Q: A tyrosine sits on a helix of the target, a YgiT-type zinc finger protein from Enterococcus, with two lysines close by. How does this antibody Fv meet it?

Target sequence: MYCANCKKEMKDSTTKMEAPGKESTVEVVNIPSSICPNCEAQVVDSITAALVYKSAKKCKEATLDFDKLSGIGIMAGKLSK

Starting heavy and light chains: VH: EVQLVESGGGLVQPGKSLKLSCEASGFTFSSYPMHWVRQAPGRGLESVAYISPKGKNIKYADAVKGRFTVSRDNAKNLLFLQMNILKSEDTAMYYCARQSGPLFYWGQGTMVTVSS VL: DIQMTQSPSSLPASLGDRVTINCQASQDISLSLNWYQQKPGKAPKLLIYYADILNDGVPSRFSGSGSGRDSSFTISSLESEDIGSYYCQQLDSLPFTFGPGTKLEIK

Structure prediction before any mutation:
């Protein structure tokens, strides 16, 4: 994957996102992302991002670790196709 | 609670300039990308400008490139749209919007009328 | 820029009807699509994000589906408060462009 601005090959990384939870905002951590080594722009693929928001919507806790859900996220994207 | 209040709209003649402001409150302004979106009377929504949380990345709609400049002052929680060389087709309600992933939070808008 | 189209442009319907609005993108946008309702003189209200996730406080009669280039929005049983204009918005590539809108009217 290449950065849309810099045209540099992007590197694997993780990021965090805030999403609405069942009762309050949830911080979702350890989300797979790509980062540009030049401008530091981060990209989260739309299937992963949708899973973040779907998972957070059911969550009552303040923090949700995506890595503990990583099998569900990856398999959900592949199985639905 | 997210609040966005636009100001600076009004009646202006073609070829003149106008600067819009958006005051943000109820969230950490510097953490969120911001947008300007406009709507001509009786028409649909049209994206105008995007600015990243720290202002490093900016994108304009083709119709306003070279005429409009988006900027932000993160210390004052302000978003700006400098509109130069205004045309009658720029007549619209201008909305300030905060983006949080797919979630967009909107102000009530400020009206800009460009007329002779 | 990604071009968005909507159909129909105007939709007369009766209370209790099932209504469907379609949105098409000029390229694959995966699940990166929002649906908005707008009342005259008001800011747009986000109803559905990422194609099918219902925003908080939005009634369950609203739903969305689709991915790639084709998406749809459905009201299962039209109520009088649902009158207004509806817009899709792609979130795949900046600028995040909107469809031209669908005006929903009571017939």

A: Heavy CDR-H3 and light CDR-L2 converge on that residue, target Tyr53. Numbering runs sequentially along each chain. All structures and outcomes here are computed predictions, not measurements. Each variant is compared with the parent sequence, the best design up to that point.

Q: Is binding impaired by heavy Ser100Leu with heavy Gly101Gln?

A: Yes, it is predicted to be impaired. Both small CDR-H3 residues only graze target Tyr53, and the variant has no reliable pose. Enlarging both may crowd the loop.

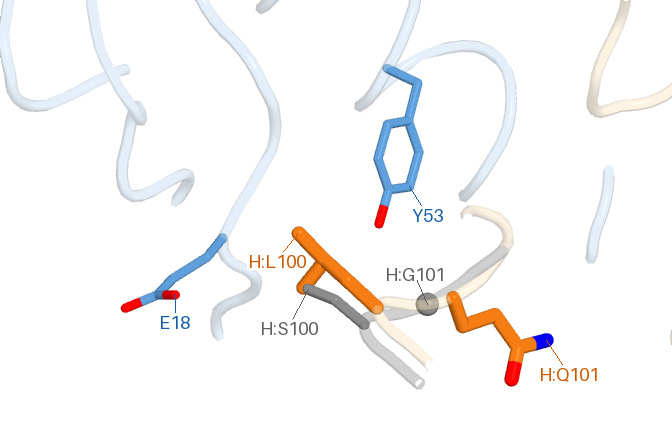
Heavy Ser100Leu and Gly101Gln near target Glu18 and Tyr53, with old side chains gray, new ones orange and target residues blue. Only one of the repeated predictions is pictured each time, with dashes for its possible hydrogen bonds; only those that persist from model to model count as bonds in the text.

Q: How do heavy Gly101Ser and light Ile53Leu compare with the parent sequence?

A: They probably underperform it. Light Ile53 rests against target Tyr53, Lys54 and Lys57, and the variant cannot be placed with confidence. Leucine's different branching may fit less well, though the serine could also be responsible.

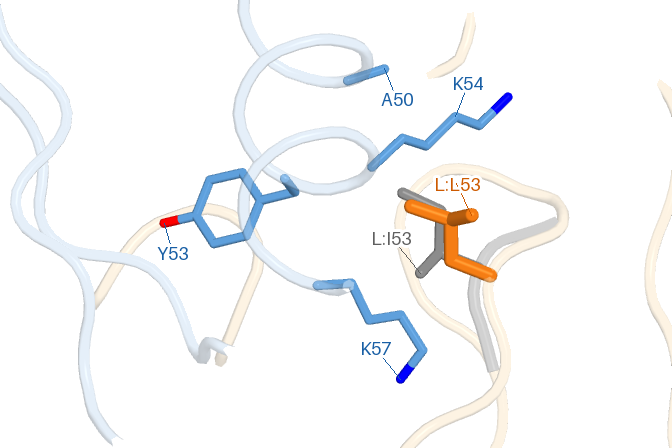
Light Ile53Leu overlaid on the parent pose, with target Ala50, Tyr53, Lys54 and Lys57.

Q: Would ordering light Tyr49His with light Asp52Glu give me a better binder?

A: No, a worse one is expected. Framework Tyr49 lies against target Tyr53, and light Asp52 forms a salt bridge with target Lys54. The edits shrink the ring and lengthen the acid, and either could explain why the pose becomes uncertain.

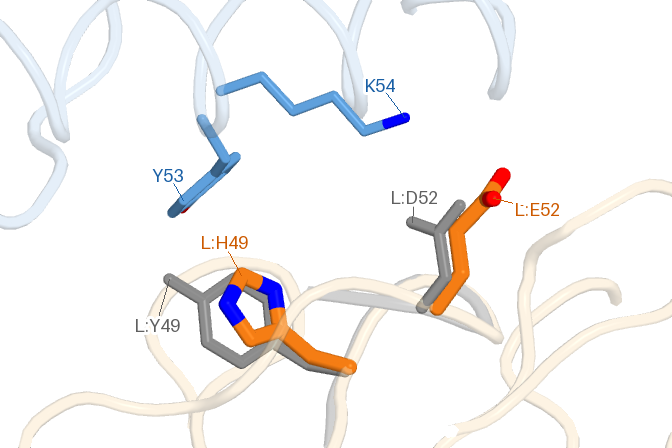
Light Tyr49His and Asp52Glu overlaid on the parent pose, with target Tyr53 and Lys54.

Q: Which direction does binding move with heavy Gly101Gln, heavy Leu103Phe and light Ser30Gly?

A: Upward, in the prediction, so this becomes the parent sequence. Heavy Gln101 gains a backbone hydrogen bond with target Tyr53. Heavy Phe103 keeps leucine's contacts with target Pro20 and Tyr53, offering those rings an aromatic face. Light Gly30 gives up serine's hydrogen bond to target Ser46, but light Leu31 now touches Ser46 and makes a backbone hydrogen bond with it. No single edit can be credited.

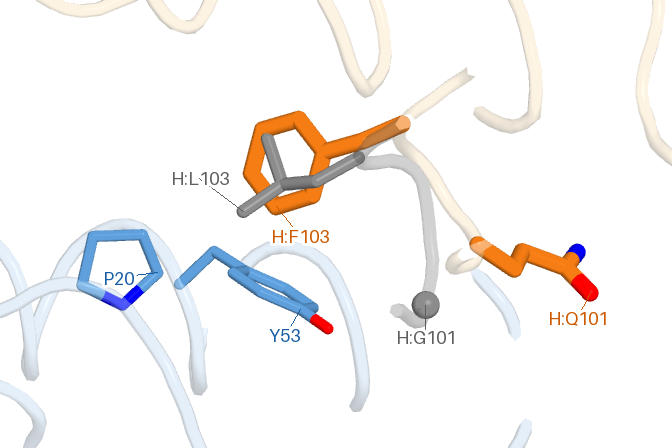
Heavy Leu103Phe and Gly101Gln beside target Pro20 and Tyr53.

Q: Is binding impaired by heavy Gln101Met, light Ile53Pro and light Leu54Glu?

A: Yes, severely, according to the prediction. In the parent sequence, light Ile53 covers the target helix and light Leu54 has a backbone hydrogen bond with target Lys57. No dependable pose remains, perhaps because proline distorts that stretch of CDR-L2.

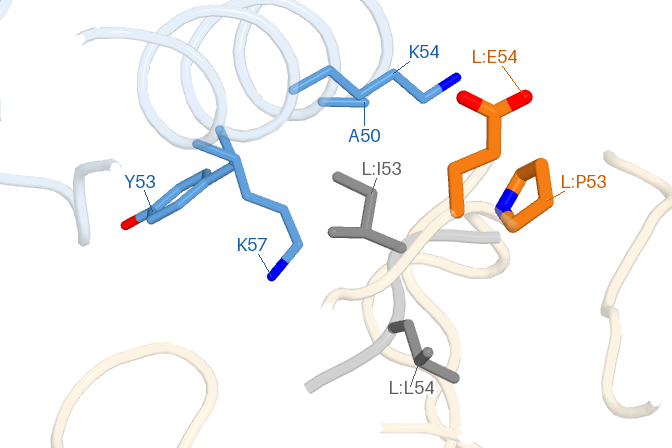
Light Ile53Pro and Leu54Glu overlaid on the parent pose, with target Tyr53, Lys54 and Lys57.

Q: How do heavy Pro102Arg, light Gly30Thr and light Tyr49Arg compare?

A: They probably fall far below the parent sequence. Heavy Pro102 and light Tyr49 both press against target Tyr53, and the variant finds no convincing placement. Flexible, positive arginines may be poor substitutes for rings near the target's lysines.

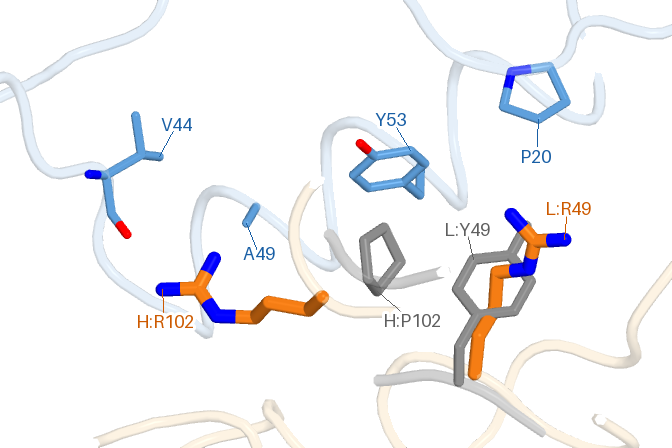
Heavy Pro102Arg and light Tyr49Arg overlaid on the parent pose, with target Pro20, Ala49 and Tyr53.

Q: Would heavy Gln101Met, light Ser32His and light Ile53Thr give me a better binder?

A: No, a much worse one is predicted, with no trustworthy pose. Threonine keeps isoleucine's branching but offers the helix less nonpolar surface. The methionine, or the histidine where serine skims target Ser46, may also contribute.

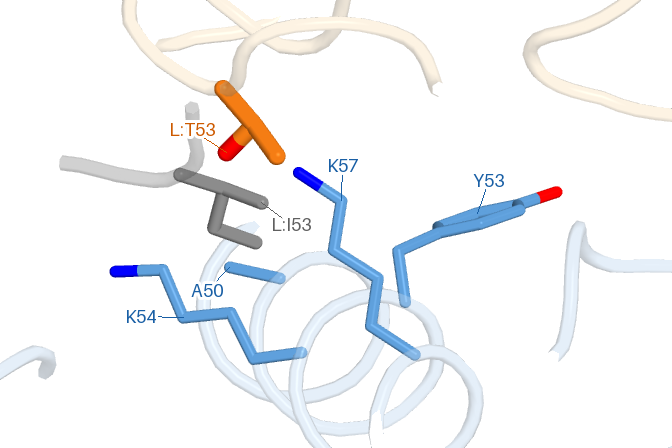
Light Ile53Thr with target Ala50, Tyr53, Lys54 and Lys57.

Q: Which way does binding move with heavy Ser31Asp and light Phe96Val?

A: Upward, as computed, and both edits join the parent sequence. Neither position touches the target consistently before or after, so the contacts do not explain the gain.

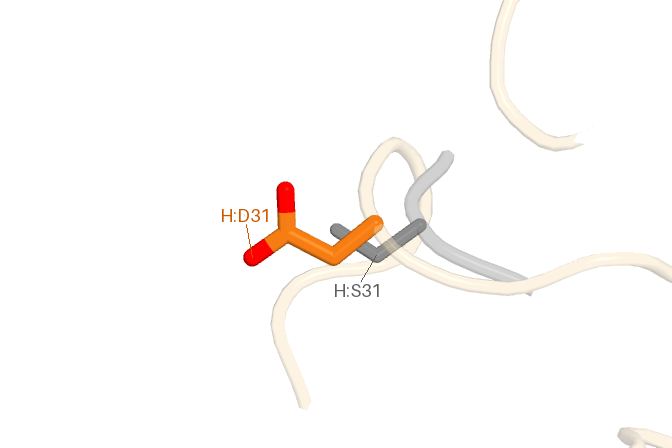
Heavy Ser31Asp, with no target residue near enough to draw.

Q: Is binding impaired by light Tyr49Leu with light Asp56His?

A: Yes, the predicted loss is large. The edits remove an aromatic partner of target Tyr53 and the acid that pairs with target Lys57. Either loss could account for the unresolved pose.

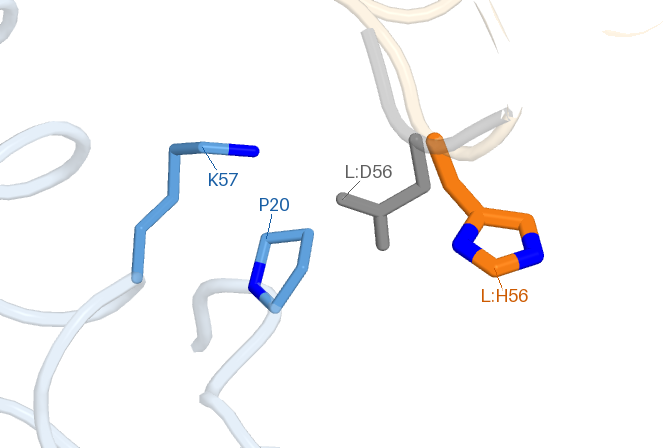
Light Asp56His overlaid on the parent pose, with target Pro20 and Lys57.

Q: How do heavy Asn57Val, light Ser32Arg and light Leu91Phe compare?

A: They probably outperform the parent sequence, and all are carried forward. Where light Ser32 only brushes target Ser46, arginine lies against it and reaches far enough to hydrogen-bond to the backbone of target Val44. Heavy Val57 contacts target Asn5 more fully than asparagine does, while light position 91 has no lasting contact either way. The arginine is a plausible contributor, but is not tested alone.

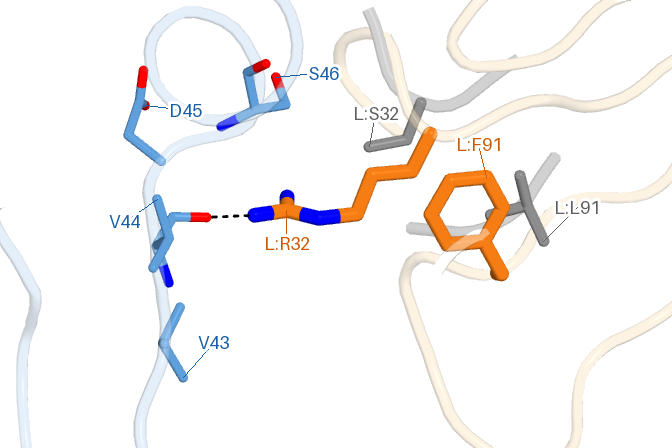
Light Ser32Arg and Leu91Phe near target Val44, Asp45 and Ser46.

Q: Would heavy Phe103Thr, light Leu31Tyr and light Tyr50Glu make a better binder?

A: No, a far worse one is expected, and its placement is unclear. Heavy Phe103 meets target Pro20 and Tyr53, light Leu31 meets Ser46 and Ile47, and light Tyr50 spans Ser46, Ala49, Ala50 and Tyr53. Trading two rings for polar side chains probably strips cover from this largely nonpolar surface.

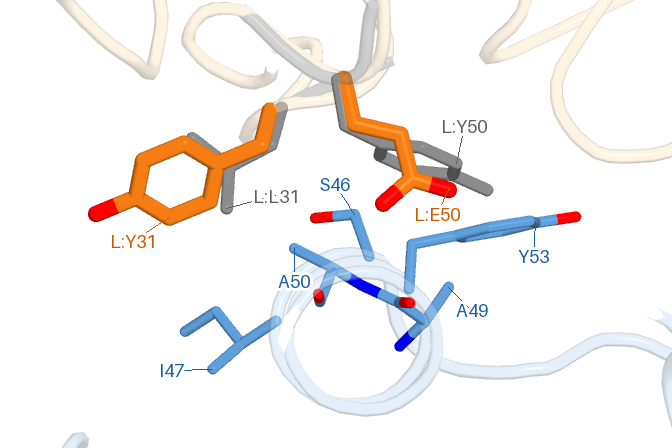
Light Tyr50Glu and Leu31Tyr overlaid on the parent pose, with target Ser46, Ile47, Ala50 and Tyr53.

Q: Which direction does binding take with light Tyr49Gln and light Tyr50Arg?

A: Sharply downward, in the prediction. Both tyrosines flank target Tyr53, and without them no clear pose emerges. Flexible polar side chains presumably cannot replace their flat faces.

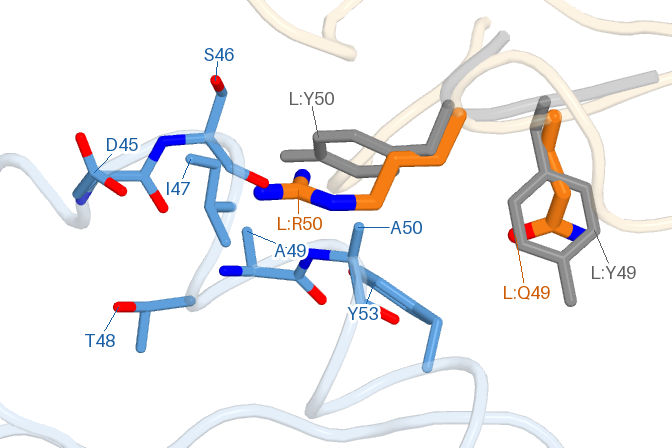
Light Tyr49Gln and Tyr50Arg overlaid on the parent pose, with target Ala49, Ala50 and Tyr53.

Q: Is binding impaired by heavy Val57Asn with heavy Gln101Gly?

A: Not at all; it is predicted to be enhanced, and both reversions enter the parent sequence. Heavy Asn57 loses valine's contact with target Asn5. Heavy Gln101 by now only grazes target Tyr53, as glycine does. These contacts leave the gain unexplained, but suggest that neither valine nor glutamine is needed.

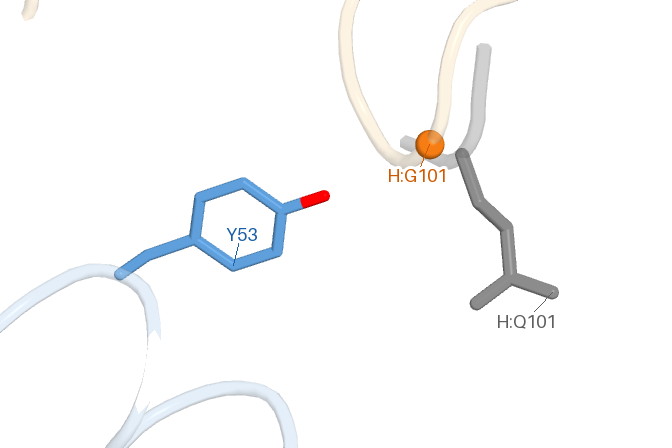
Heavy Gln101Gly beside target Tyr53.

Q: How do light Gly30Ala, Ile53Thr and Leu54Val compare?

A: They probably underperform the parent sequence by a wide margin, and the pose is indeterminate. Threonine may again weaken the packing against target Tyr53, Lys54 and Lys57, and valine could shift the backbone that bonds to Lys57.

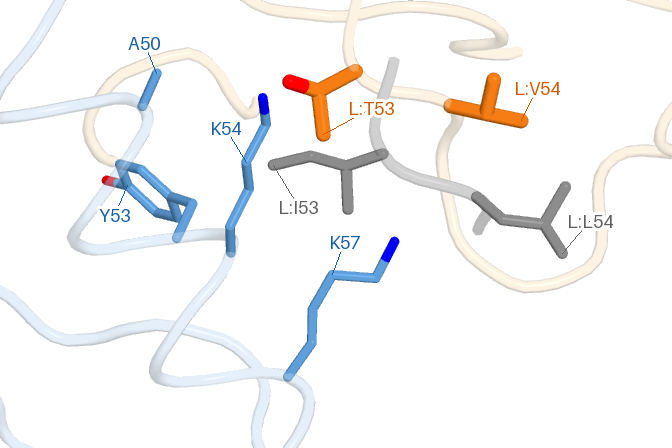
Light Ile53Thr and Leu54Val with target Tyr53, Lys54 and Lys57.

Q: Would ordering heavy Gly101Arg with light Asp56Ala give me a better binder?

A: No, a much worse one is predicted. Heavy Arg101 picks up a contact with target Met17, but light Ala56 loses the salt bridge to target Lys57. The new contact apparently does not compensate, or the arginine is itself unfavorable.

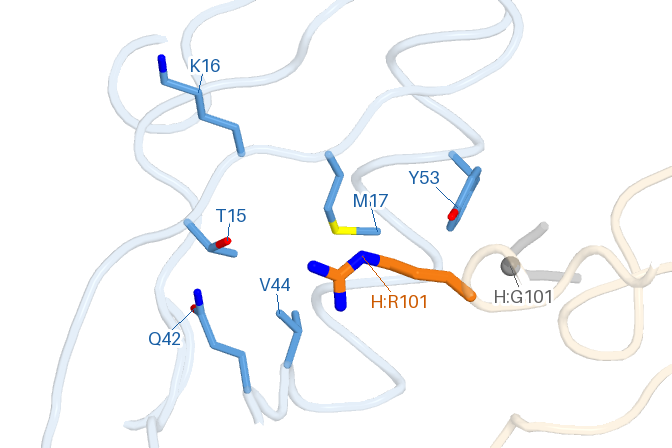
Heavy Gly101Arg with target Met17, Val44 and Tyr53.

Q: Which design comes out best?

A: The one carrying heavy Ser31Asp and Leu103Phe with light Ser30Gly, Ser32Arg, Leu91Phe and Phe96Val. It is predicted to bind far better than the start, with moderate confidence in its interface.

Final sequences: VH: EVQLVESGGGLVQPGKSLKLSCEASGFTFSDYPMHWVRQAPGRGLESVAYISPKGKNIKYADAVKGRFTVSRDNAKNLLFLQMNILKSEDTAMYYCARQSGPFFYWGQGTMVTVSS VL: DIQMTQSPSSLPASLGDRVTINCQASQDIGLRLNWYQQKPGKAPKLLIYYADILNDGVPSRFSGSGSGRDSSFTISSLESEDIGSYYCQQFDSLPVTFGPGTKLEIK

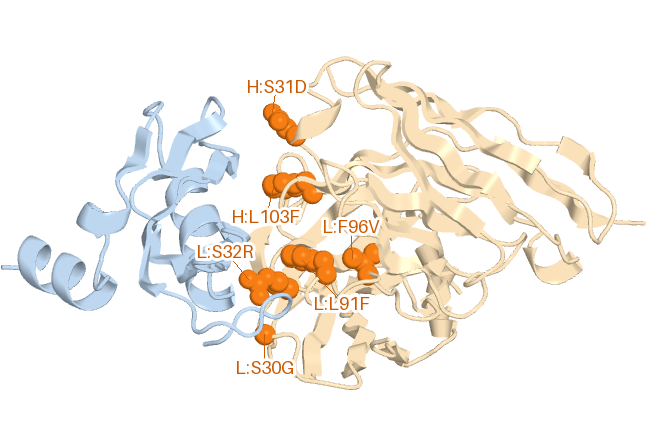
The final complex, with the target pale blue, the binder pale orange and side chains that differ from the start as orange spheres.

Q: What does this target want from a binder?

A: The predictions favor rings and nonpolar side chains around target Tyr53: heavy Pro102 and Phe103, and light Tyr49, Tyr50 and Ile53. They favor acids at light 52 and 56, facing target Lys54 and Lys57, with light Leu54 adding a backbone hydrogen bond. Near target Val44, Ser46 and Ile47, they favor nonpolar light Leu31 and a long hydrogen-bond donor such as light Arg32. Glycine suffices at heavy 101.

They disfavor charged or polar replacements for the rings, and every variant altering light Tyr49, Tyr50, Ile53 or either acid fares worse. Because the edits come in groups, each of these preferences remains an inference.